# Designing a nanobody against an actinomycete transcriptional regulator

The surface this nanobody covers, on a transcriptional regulator from Actinomycetes, has two parts. One is helical and mixes aliphatic side chains with threonines, an arginine and a histidine. The other is an arginine-rich stretch of strands and a loop. All structures and binding outcomes described here come from computation, and none is a laboratory measurement.

Target sequence: MRLGHLERSIMETLWQHPDGMFAQQLADALPSKPAVTTVLTVLVRLSHKELVSRHREGRAHLYKATEDRDAFVAESMRVALDQAGDVEAAVMRFVGTVSPEVTAALRAALREHELDGDPR

Starting nanobody: QVQLQESGGGLEQPGGSLRLSCATSGVTSNLFAMGWYRQAPGKQRELVATFFSGASNYYADFVEGRFTISRDNAKNTVYLQMNGLRPEDTAVYYCHAQFLDLEVLSLDDYWGQGTQVTVSS

Predicted starting complex, target first:
């Protein structure tokens, strides 16, 4: 999943406020100070992508991210791999570009997956 | 009071076309967006397309360029032109509209009653 600049800024802000935000609060929190109607347009588009949900609070709506940041990143990684023409080559190049911290995290995650058993 | 009325559904063959219409009554100057959702039996309602006032339209990935949303401002009507119909497009199609409440800067939602589209297998 790719996010435009304002979409990303809104998602970052919502991830920092898991209890939700009104559209005006989002507009006030964003560095660019966009118009509330612009924020509403982006929130509707993010809702179409199932990245944002809204909840009635009196006459207005609170907006929340549907998943946390790590879930969004994981899905984005999966989608990118599904588009690879040669998955082995893509993974090989990816591993060659990441930090030692990321490499260690990958090893730990793969280890835990093996301990949870083999998918049948 | 805003009311939405769909029309244009029906039975069609694969590869055929239908044009859905959604007329609004009780129109206000605060229209923010209008669009179409669909719901097949046993499935959740899903977005098809949205027309935004003053922004680019949005289409779900499964549309794959086959459907086009448009608006006739003179008639306060939104259309969904559906080409290249497939059996998996079979569903009840609902018109959806969002109006901006200027006092609280929030969107109010309105739904139509639905119109059936059936594409034979």
């Amino acid at each position: 999943m790719r996010l435009g600049h304002l979409e990303r800024s809104i998602m970052e802000t919502l991830w920092q406020h898991p209890d939700g935000m009104f559209a005006q609060q989002l507009a006030d929190a964003l560095p660019s100070k966009p118009a509330v109607t612009t924020v509403l347009t982006v929130l509707v588009r993010l809702s179409h992508k199932e990245l944002v949900s809204r909840h009635r609070e009196g006459r207005a709506h609170l907006y929340k991210a549907t998943e946390d940041r790590d879930a969004f990143v994981a899905e984005s990684m999966r989608v990118a791999l599904d588009q690879a023409g040669d998955v082995e080559a893509a993974v090989m190049r990816f591993v060659g570009t990441v930090s030692p911290e990321v490499t260690a995290a990958l090893r730990a995650a793969l280890r835990e997956h093996e301990l949870d058993g083999d998918p049948r | 009071q805003v009311q939405l009325q769909e029309s244009g559904g029906g039975l069609e063959q694969p590869g055929g076309s239908l044009r859905l219409s959604c007329a609004t009554s009780g129109v206000t100057s605060n229209l923010f967006a209008m669009g179409w959702y669909r719901q097949a039996p046993g499935k959740q309602r899903e977005l098809v397309a949205t027309f935004f006032s003053g922004a680019s339209n949005y289409y779900a990935d499964f549309v794959e360029g086959r459907f086009t949303i448009s608006r006739d401002n003179a008639k306060n009507t939104v259309y969904l032109q559906m080409n290249g119909l497939r059996p998996e497009d079979t569903a009840v199609y609902y018109c959806h509209a969002q109006f901006l409440d200027l006092e609280v800067l929030s969107l109010d939602d309105y739904w139509g009653q639905g119109t059936q589209v059936t594409v034979s297998s």

Residues are numbered sequentially along each chain, without an antibody numbering scheme. Each trial mutates the running best, which at first is the starting nanobody.

## Trial 1: Val104Trp and Leu107Met

In the binder's CDR3, Val104 rests against target Arg59, while Leu107 touches target Leu40 and makes a backbone hydrogen bond to Arg54. What happens with tryptophan and methionine in their places?

Prediction: Affinity is predicted to decrease sharply, and both mutations are dropped. The nanobody cannot be placed reliably on the target, so no contacts show which is responsible.

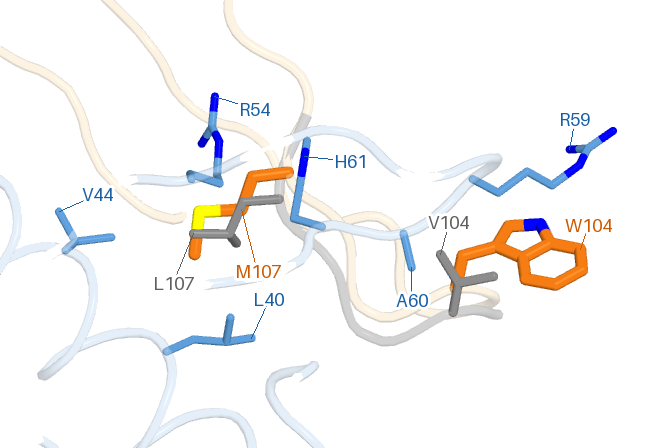
Val104Trp and Leu107Met near target Leu40, Arg54 and Arg59, with old side chains gray, new ones orange and target residues blue. Each close-up shows one of several predicted models, with close polar atoms joined by dashes; the text follows the consensus of the predictions, so the two can differ.

## Trial 2: Phe52Tyr and Leu107Tyr

Phe52 in CDR2 lies across target Thr41, Val44 and Arg45, and binder Leu107 meets target Leu40 and Arg54. How does tyrosine at both positions fare?

Prediction: The score is about the same, so the running best stays. Tyr52 contacts target Arg45 and hydrogen-bonds to His48, while Tyr107 lies against target Val44, Arg54 and Tyr63. Binder Gln98 gains a hydrogen bond to the target as Thr50 and Ser56 lose theirs, so gains and losses may cancel.

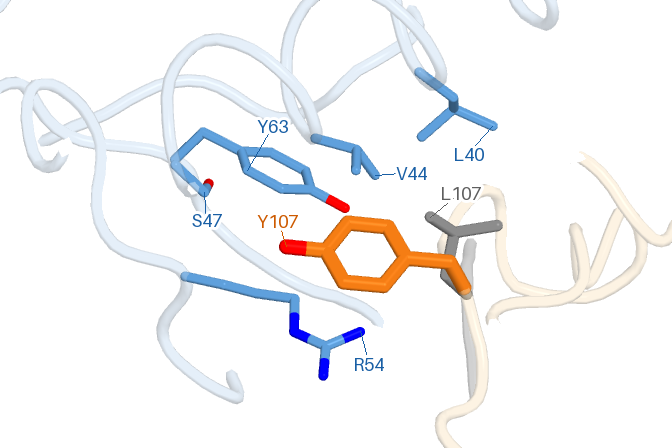
Leu107Tyr with target Leu40, Val44, Arg54 and Tyr63.

## Trial 3: Glu103Ala

Glu103 in CDR3 forms a salt bridge with target Arg59. What follows from trimming it to alanine?

Prediction: Predicted affinity hardly moves, and Glu103 is retained. Alanine only grazes the arginine. The bridge may be worth little because binder Asp101 also pairs with that charge.

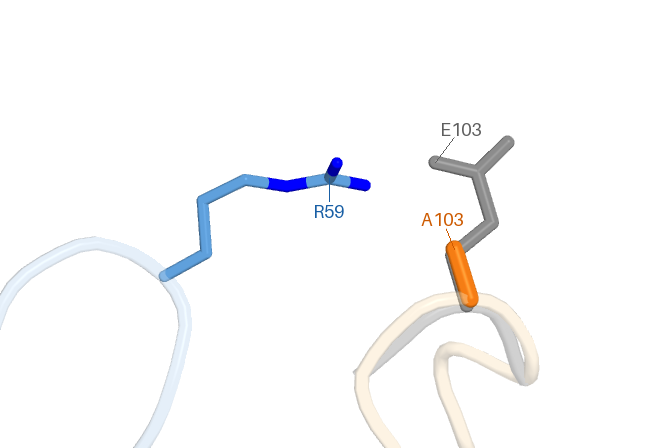
Glu103Ala beside target Arg59.

## Trial 4: Asp101Gln

Asp101 is the other CDR3 residue with a salt bridge to target Arg59. What does a neutral glutamine do here?

Prediction: The variant is about level with the running best and is set aside. Gln101 has no lasting contact, and binder Ser106 loses its hydrogen bond to the backbone of target His61. Either acid seems dispensable while the other remains.

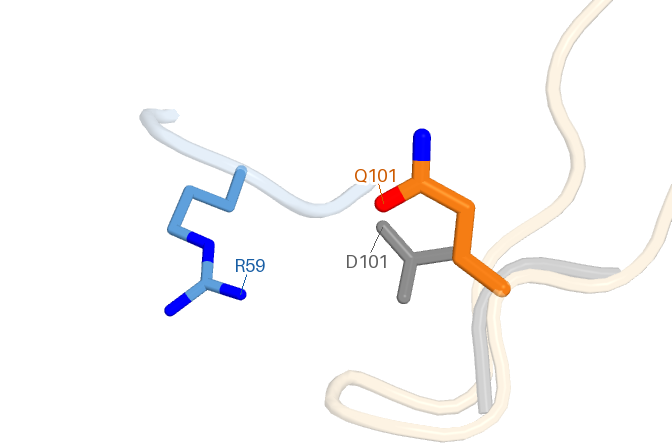
Asp101Gln beside target Arg59.

## Trial 5: Asn57Asp

Asn57 in CDR2 only brushes target Arg45. Does a negative charge here make a difference?

Prediction: There is no clear change in predicted affinity, and Asn57 stays. The aspartate finds no steady partner, and binder Ser56 loses its backbone hydrogen bond to target Arg45. The position is probably too peripheral to form a salt bridge.

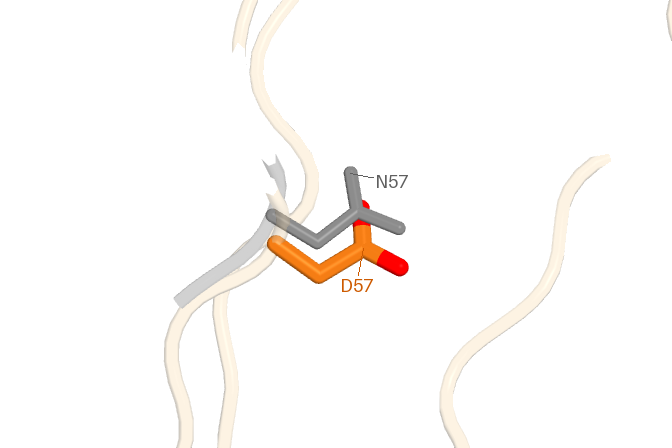
Asn57Asp, with no target residue near enough to be drawn.

## Trial 6: Phe32His

Phe32 in CDR1 sits on Leu40 and Thr41 of the target's helical surface. How does histidine, a smaller and more polar ring, compare?

Prediction: Predicted affinity increases, and Phe32His joins the running best. His32 keeps both contacts, adds target Thr37, and hydrogen-bonds to the side chain and backbone of Thr41. The likely advantage is that imidazole still packs as a flat ring while satisfying polar groups that phenylalanine cannot.

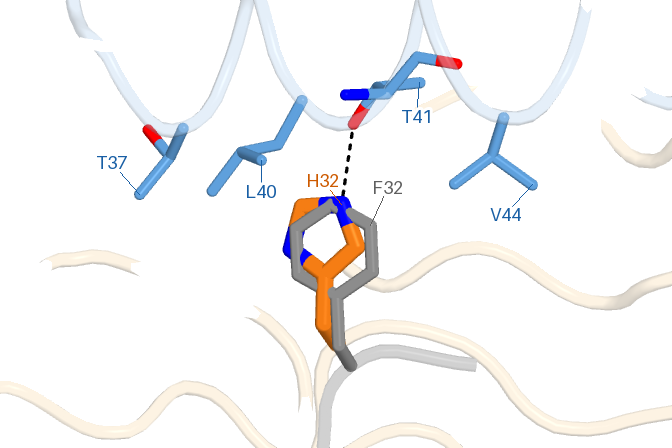
Phe32His with target Thr37, Leu40, Thr41 and Val44.

## Trial 7: Tyr58Thr and Leu107Met

Tyr58 in CDR2 now leans on target His48 and Lys49, and binder Leu107 on target Leu40. What comes of a short threonine at the first site and a flexible methionine at the second?

Prediction: The pair is far inferior by the score and is discarded. No dependable binding geometry emerges. Leu107Met, shared with trial 1, is a suspect, but neither trial separates it from its companion mutation.

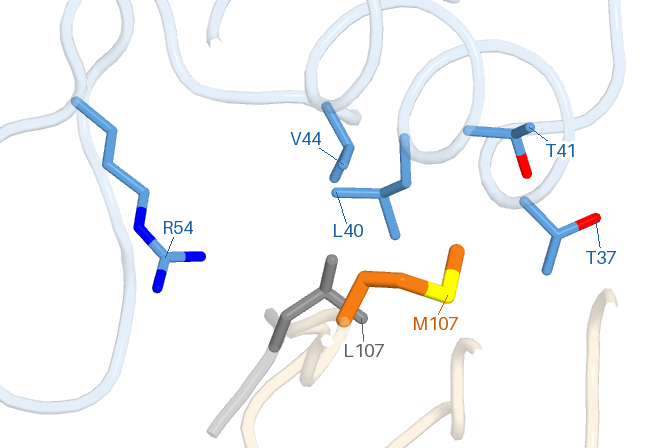
Leu107Met with target Leu40, Val44 and Arg54.

## Trial 8: Leu107Pro

Binder Leu107, in contact with target Leu40, now changes alone. How does CDR3 respond to proline?

Prediction: Predicted affinity decreases, so leucine stays. Pro107 still touches target Leu40 and adds packing and a backbone hydrogen bond with His61. However, binder His32 loses a hydrogen bond to target Thr41, and binder Ser106 loses one to target His61. Proline's constrained backbone may shift the loop and disturb the wider fit.

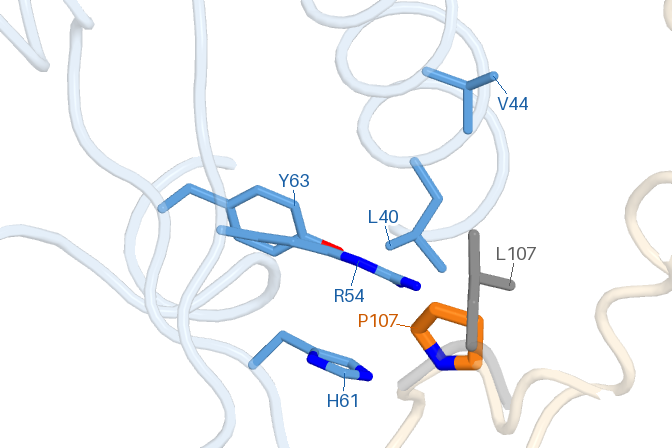
Leu107Pro with target Leu40, Arg54, His61 and Tyr63.

## Trial 9: Val104Thr

Val104 in CDR3 nestles against target Arg59 and Ala60. Threonine has nearly the same shape, with a hydroxyl replacing one methyl group. Does the exchange matter?

Prediction: A large decrease in predicted affinity follows, and Val104 is kept. The variant's placement is too uncertain for contacts to explain it. One inference, consistent with the tryptophan in trial 1, is that this site needs a side chain both small and nonpolar.

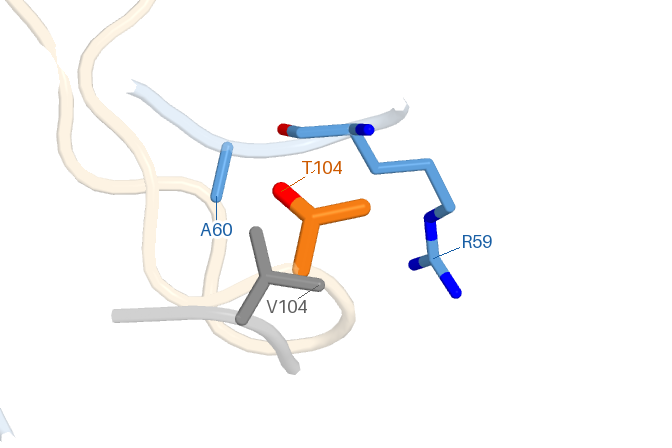
Val104Thr laid onto the earlier design's pose, beside target Arg59 and Ala60.

## Trial 10: Ser106Asp

Ser106 in CDR3 touches target Ala60 and hydrogen-bonds to both the backbone and side chain of His61. What happens when its hydroxyl gives way to a carboxylate?

Prediction: Ser106Asp is superior by the score and is carried forward. Aspartate preserves those interactions, packs against target His61 and Tyr63, and adds a hydrogen bond to Tyr63. Its two acceptor oxygens probably let it engage more of the strand's donors at once.

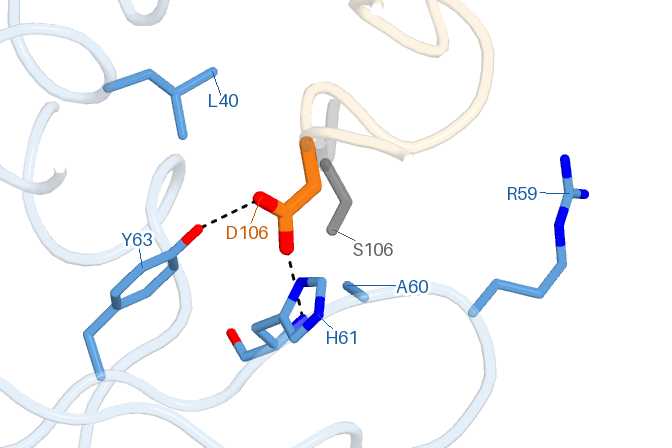
Ser106Asp with target Ala60, His61 and Tyr63.

## Trial 11: Asp106Lys

The binder's new Asp106 contacts target Ala60, His61 and Tyr63. What is the effect of a longer side chain with the opposite charge?

Prediction: Predicted affinity decreases steeply, and Asp106 remains. No trustworthy pose is found. Unlike serine and aspartate, a charged lysine side chain cannot accept hydrogen bonds, and it may also be repelled by the target's nearby arginines.

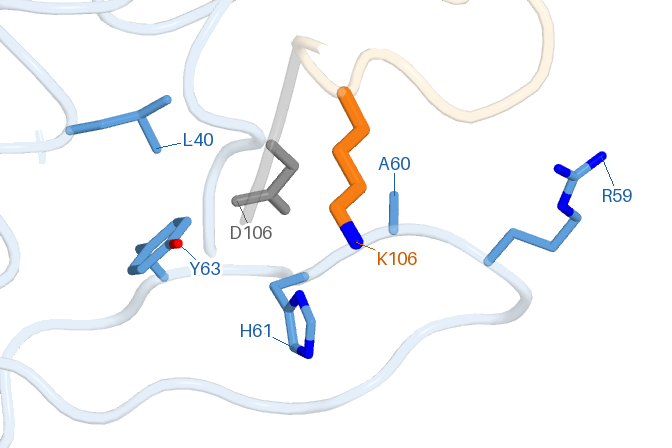
Asp106Lys with target Arg59, Ala60, His61 and Tyr63.

## Trial 12: Ser56Pro

Ser56 in CDR2 makes a backbone hydrogen bond to target Arg45. How does proline fare in this loop?

Prediction: The score is essentially unchanged, as is the running best. Pro56 makes no persistent contact with the target, which suggests that the lost bond contributes little.

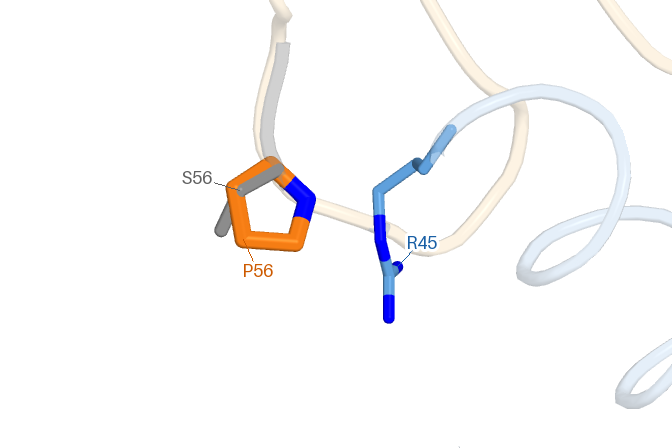
Ser56Pro beside target Arg45.

## Trial 13: Tyr58Glu and Leu100Phe

Binder Tyr58 rests on target His48 and Lys49, while Leu100 in CDR3 scarcely reaches target Thr37 and Leu40. What if the first becomes acidic and the second aromatic?

Prediction: Together they increase predicted affinity, and both enter the running best. Glu58 hydrogen-bonds to target His48, and Phe100 covers target Val36, Thr37 and Leu40. Framework Tyr37 replaces binder Thr50 as another hydrogen-bond partner of His48, while binder Asp108 loses its salt bridge to target Arg56. Fuller packing on the helix and the new polar contacts could each help, but their shares cannot be separated.

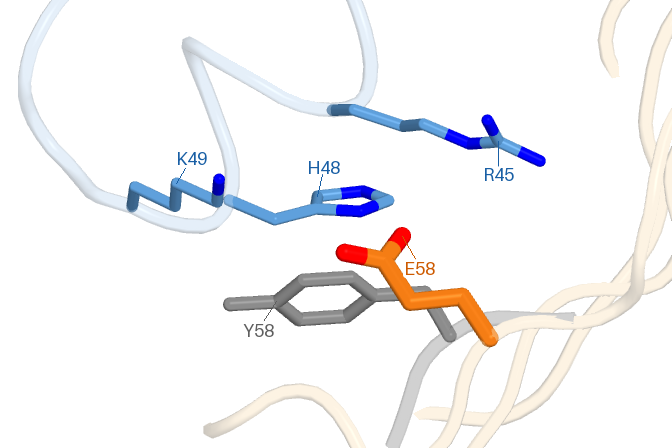
Tyr58Glu with target Arg45, His48 and Lys49.

## Trial 14: His32Ser and Phe100Glu

Between them, binder His32 and Phe100 cover target Val36, Thr37, Leu40 and Thr41, with the histidine hydrogen-bonded to Thr41. How do serine and glutamate compare with the two rings?

Prediction: By the score this variant is far inferior, and it is dropped. Ser32 merely skims target Thr41 and Val44, and Glu100 touches only Thr37. The likely cause is lost packing and hydrogen bonding, perhaps compounded by a charge beside nonpolar residues, though neither mutation is isolated.

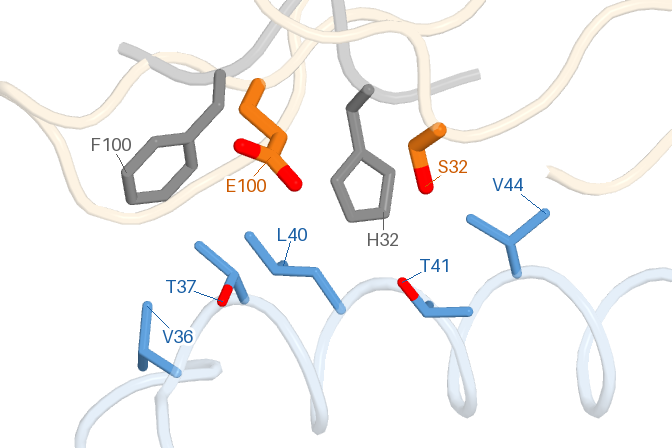
His32Ser and Phe100Glu with target Val36, Thr37, Leu40 and Thr41.

## Trial 15: Asp108Gln

Asp108 in CDR3 now has only a marginal contact with target Arg56. What does the longer, uncharged glutamine change?

Prediction: Predicted affinity holds roughly steady, and the mutation is not adopted. Gln108 hydrogen-bonds to the backbone of target Arg59, but binder Val104 loses contact with target Ala60, possibly an even trade.

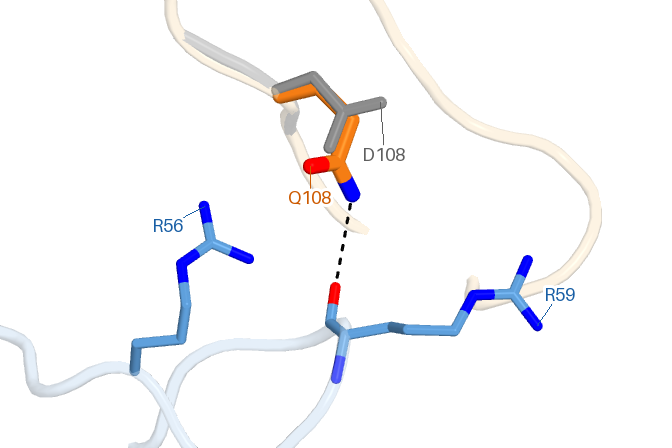
Asp108Gln with target Arg56 and Arg59.

## Trial 16: Phe100Tyr

Binder Phe100 lies over target Val36, Thr37 and Leu40. What does adding a hydroxyl to the ring do?

Prediction: The two designs score about alike, so Phe100 stays. Tyr100 keeps target Thr37 and Leu40 but loses Val36, and its hydroxyl gains no hydrogen bond to the target. The shared ring appears to do the useful work.

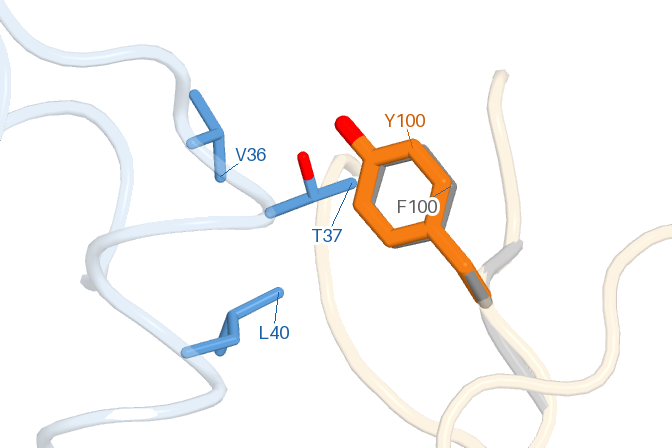
Phe100Tyr with target Val36, Thr37 and Leu40.

## The resulting design

The overall best design, from trial 13, carries Phe32His, Tyr58Glu, Leu100Phe and Ser106Asp. It is far superior to the starting nanobody by the score, and its interface is predicted with confidence.

Final sequence: QVQLQESGGGLEQPGGSLRLSCATSGVTSNLHAMGWYRQAPGKQRELVATFFSGASNEYADFVEGRFTISRDNAKNTVYLQMNGLRPEDTAVYYCHAQFFDLEVLDLDDYWGQGTQVTVSS

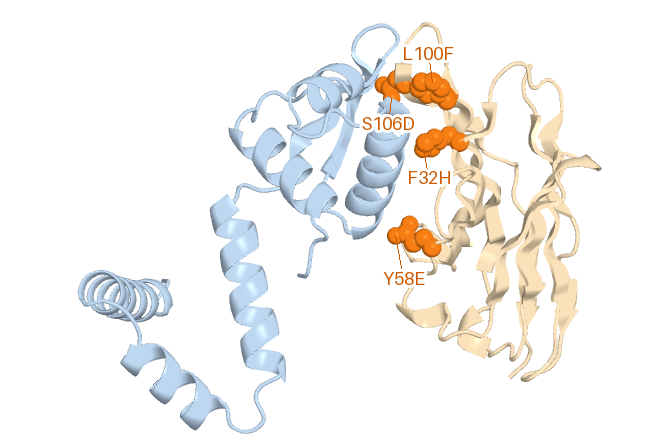
The whole final complex, with the target pale blue, the binder pale orange and the side chains that differ from the start as orange spheres.

## What this target wants from a binder

On the helical surface, the predictions favor rings. Binder position 32 suits a histidine that both packs and hydrogen-bonds at target Thr41, and position 100 accepts phenylalanine or tyrosine over target Thr37 and Leu40. Binder Phe52 covers target Val44 and Arg45, while binder Tyr37, Leu47 and Glu58 surround target His48. The benefit of Glu58 and Phe100 is established only as a pair.

Along the target's strands and loop, the predictions favor a short hydrogen-bond acceptor at binder position 106, with aspartate reaching target His61 and Tyr63. They also favor keeping the small, nonpolar Val104 and the aliphatic Leu107 on either side of it. Binder positions 56, 57, 101, 103 and 108 each tolerate the single mutation tried, so a visible salt bridge or hydrogen bond need not add much predicted affinity.

The predictions argue against threonine at binder position 104, lysine at 106, proline at 107, and removing the rings at 32 and 100 together. Trp104, Thr58 and Met107 also call for caution, although each appears only in a double mutant.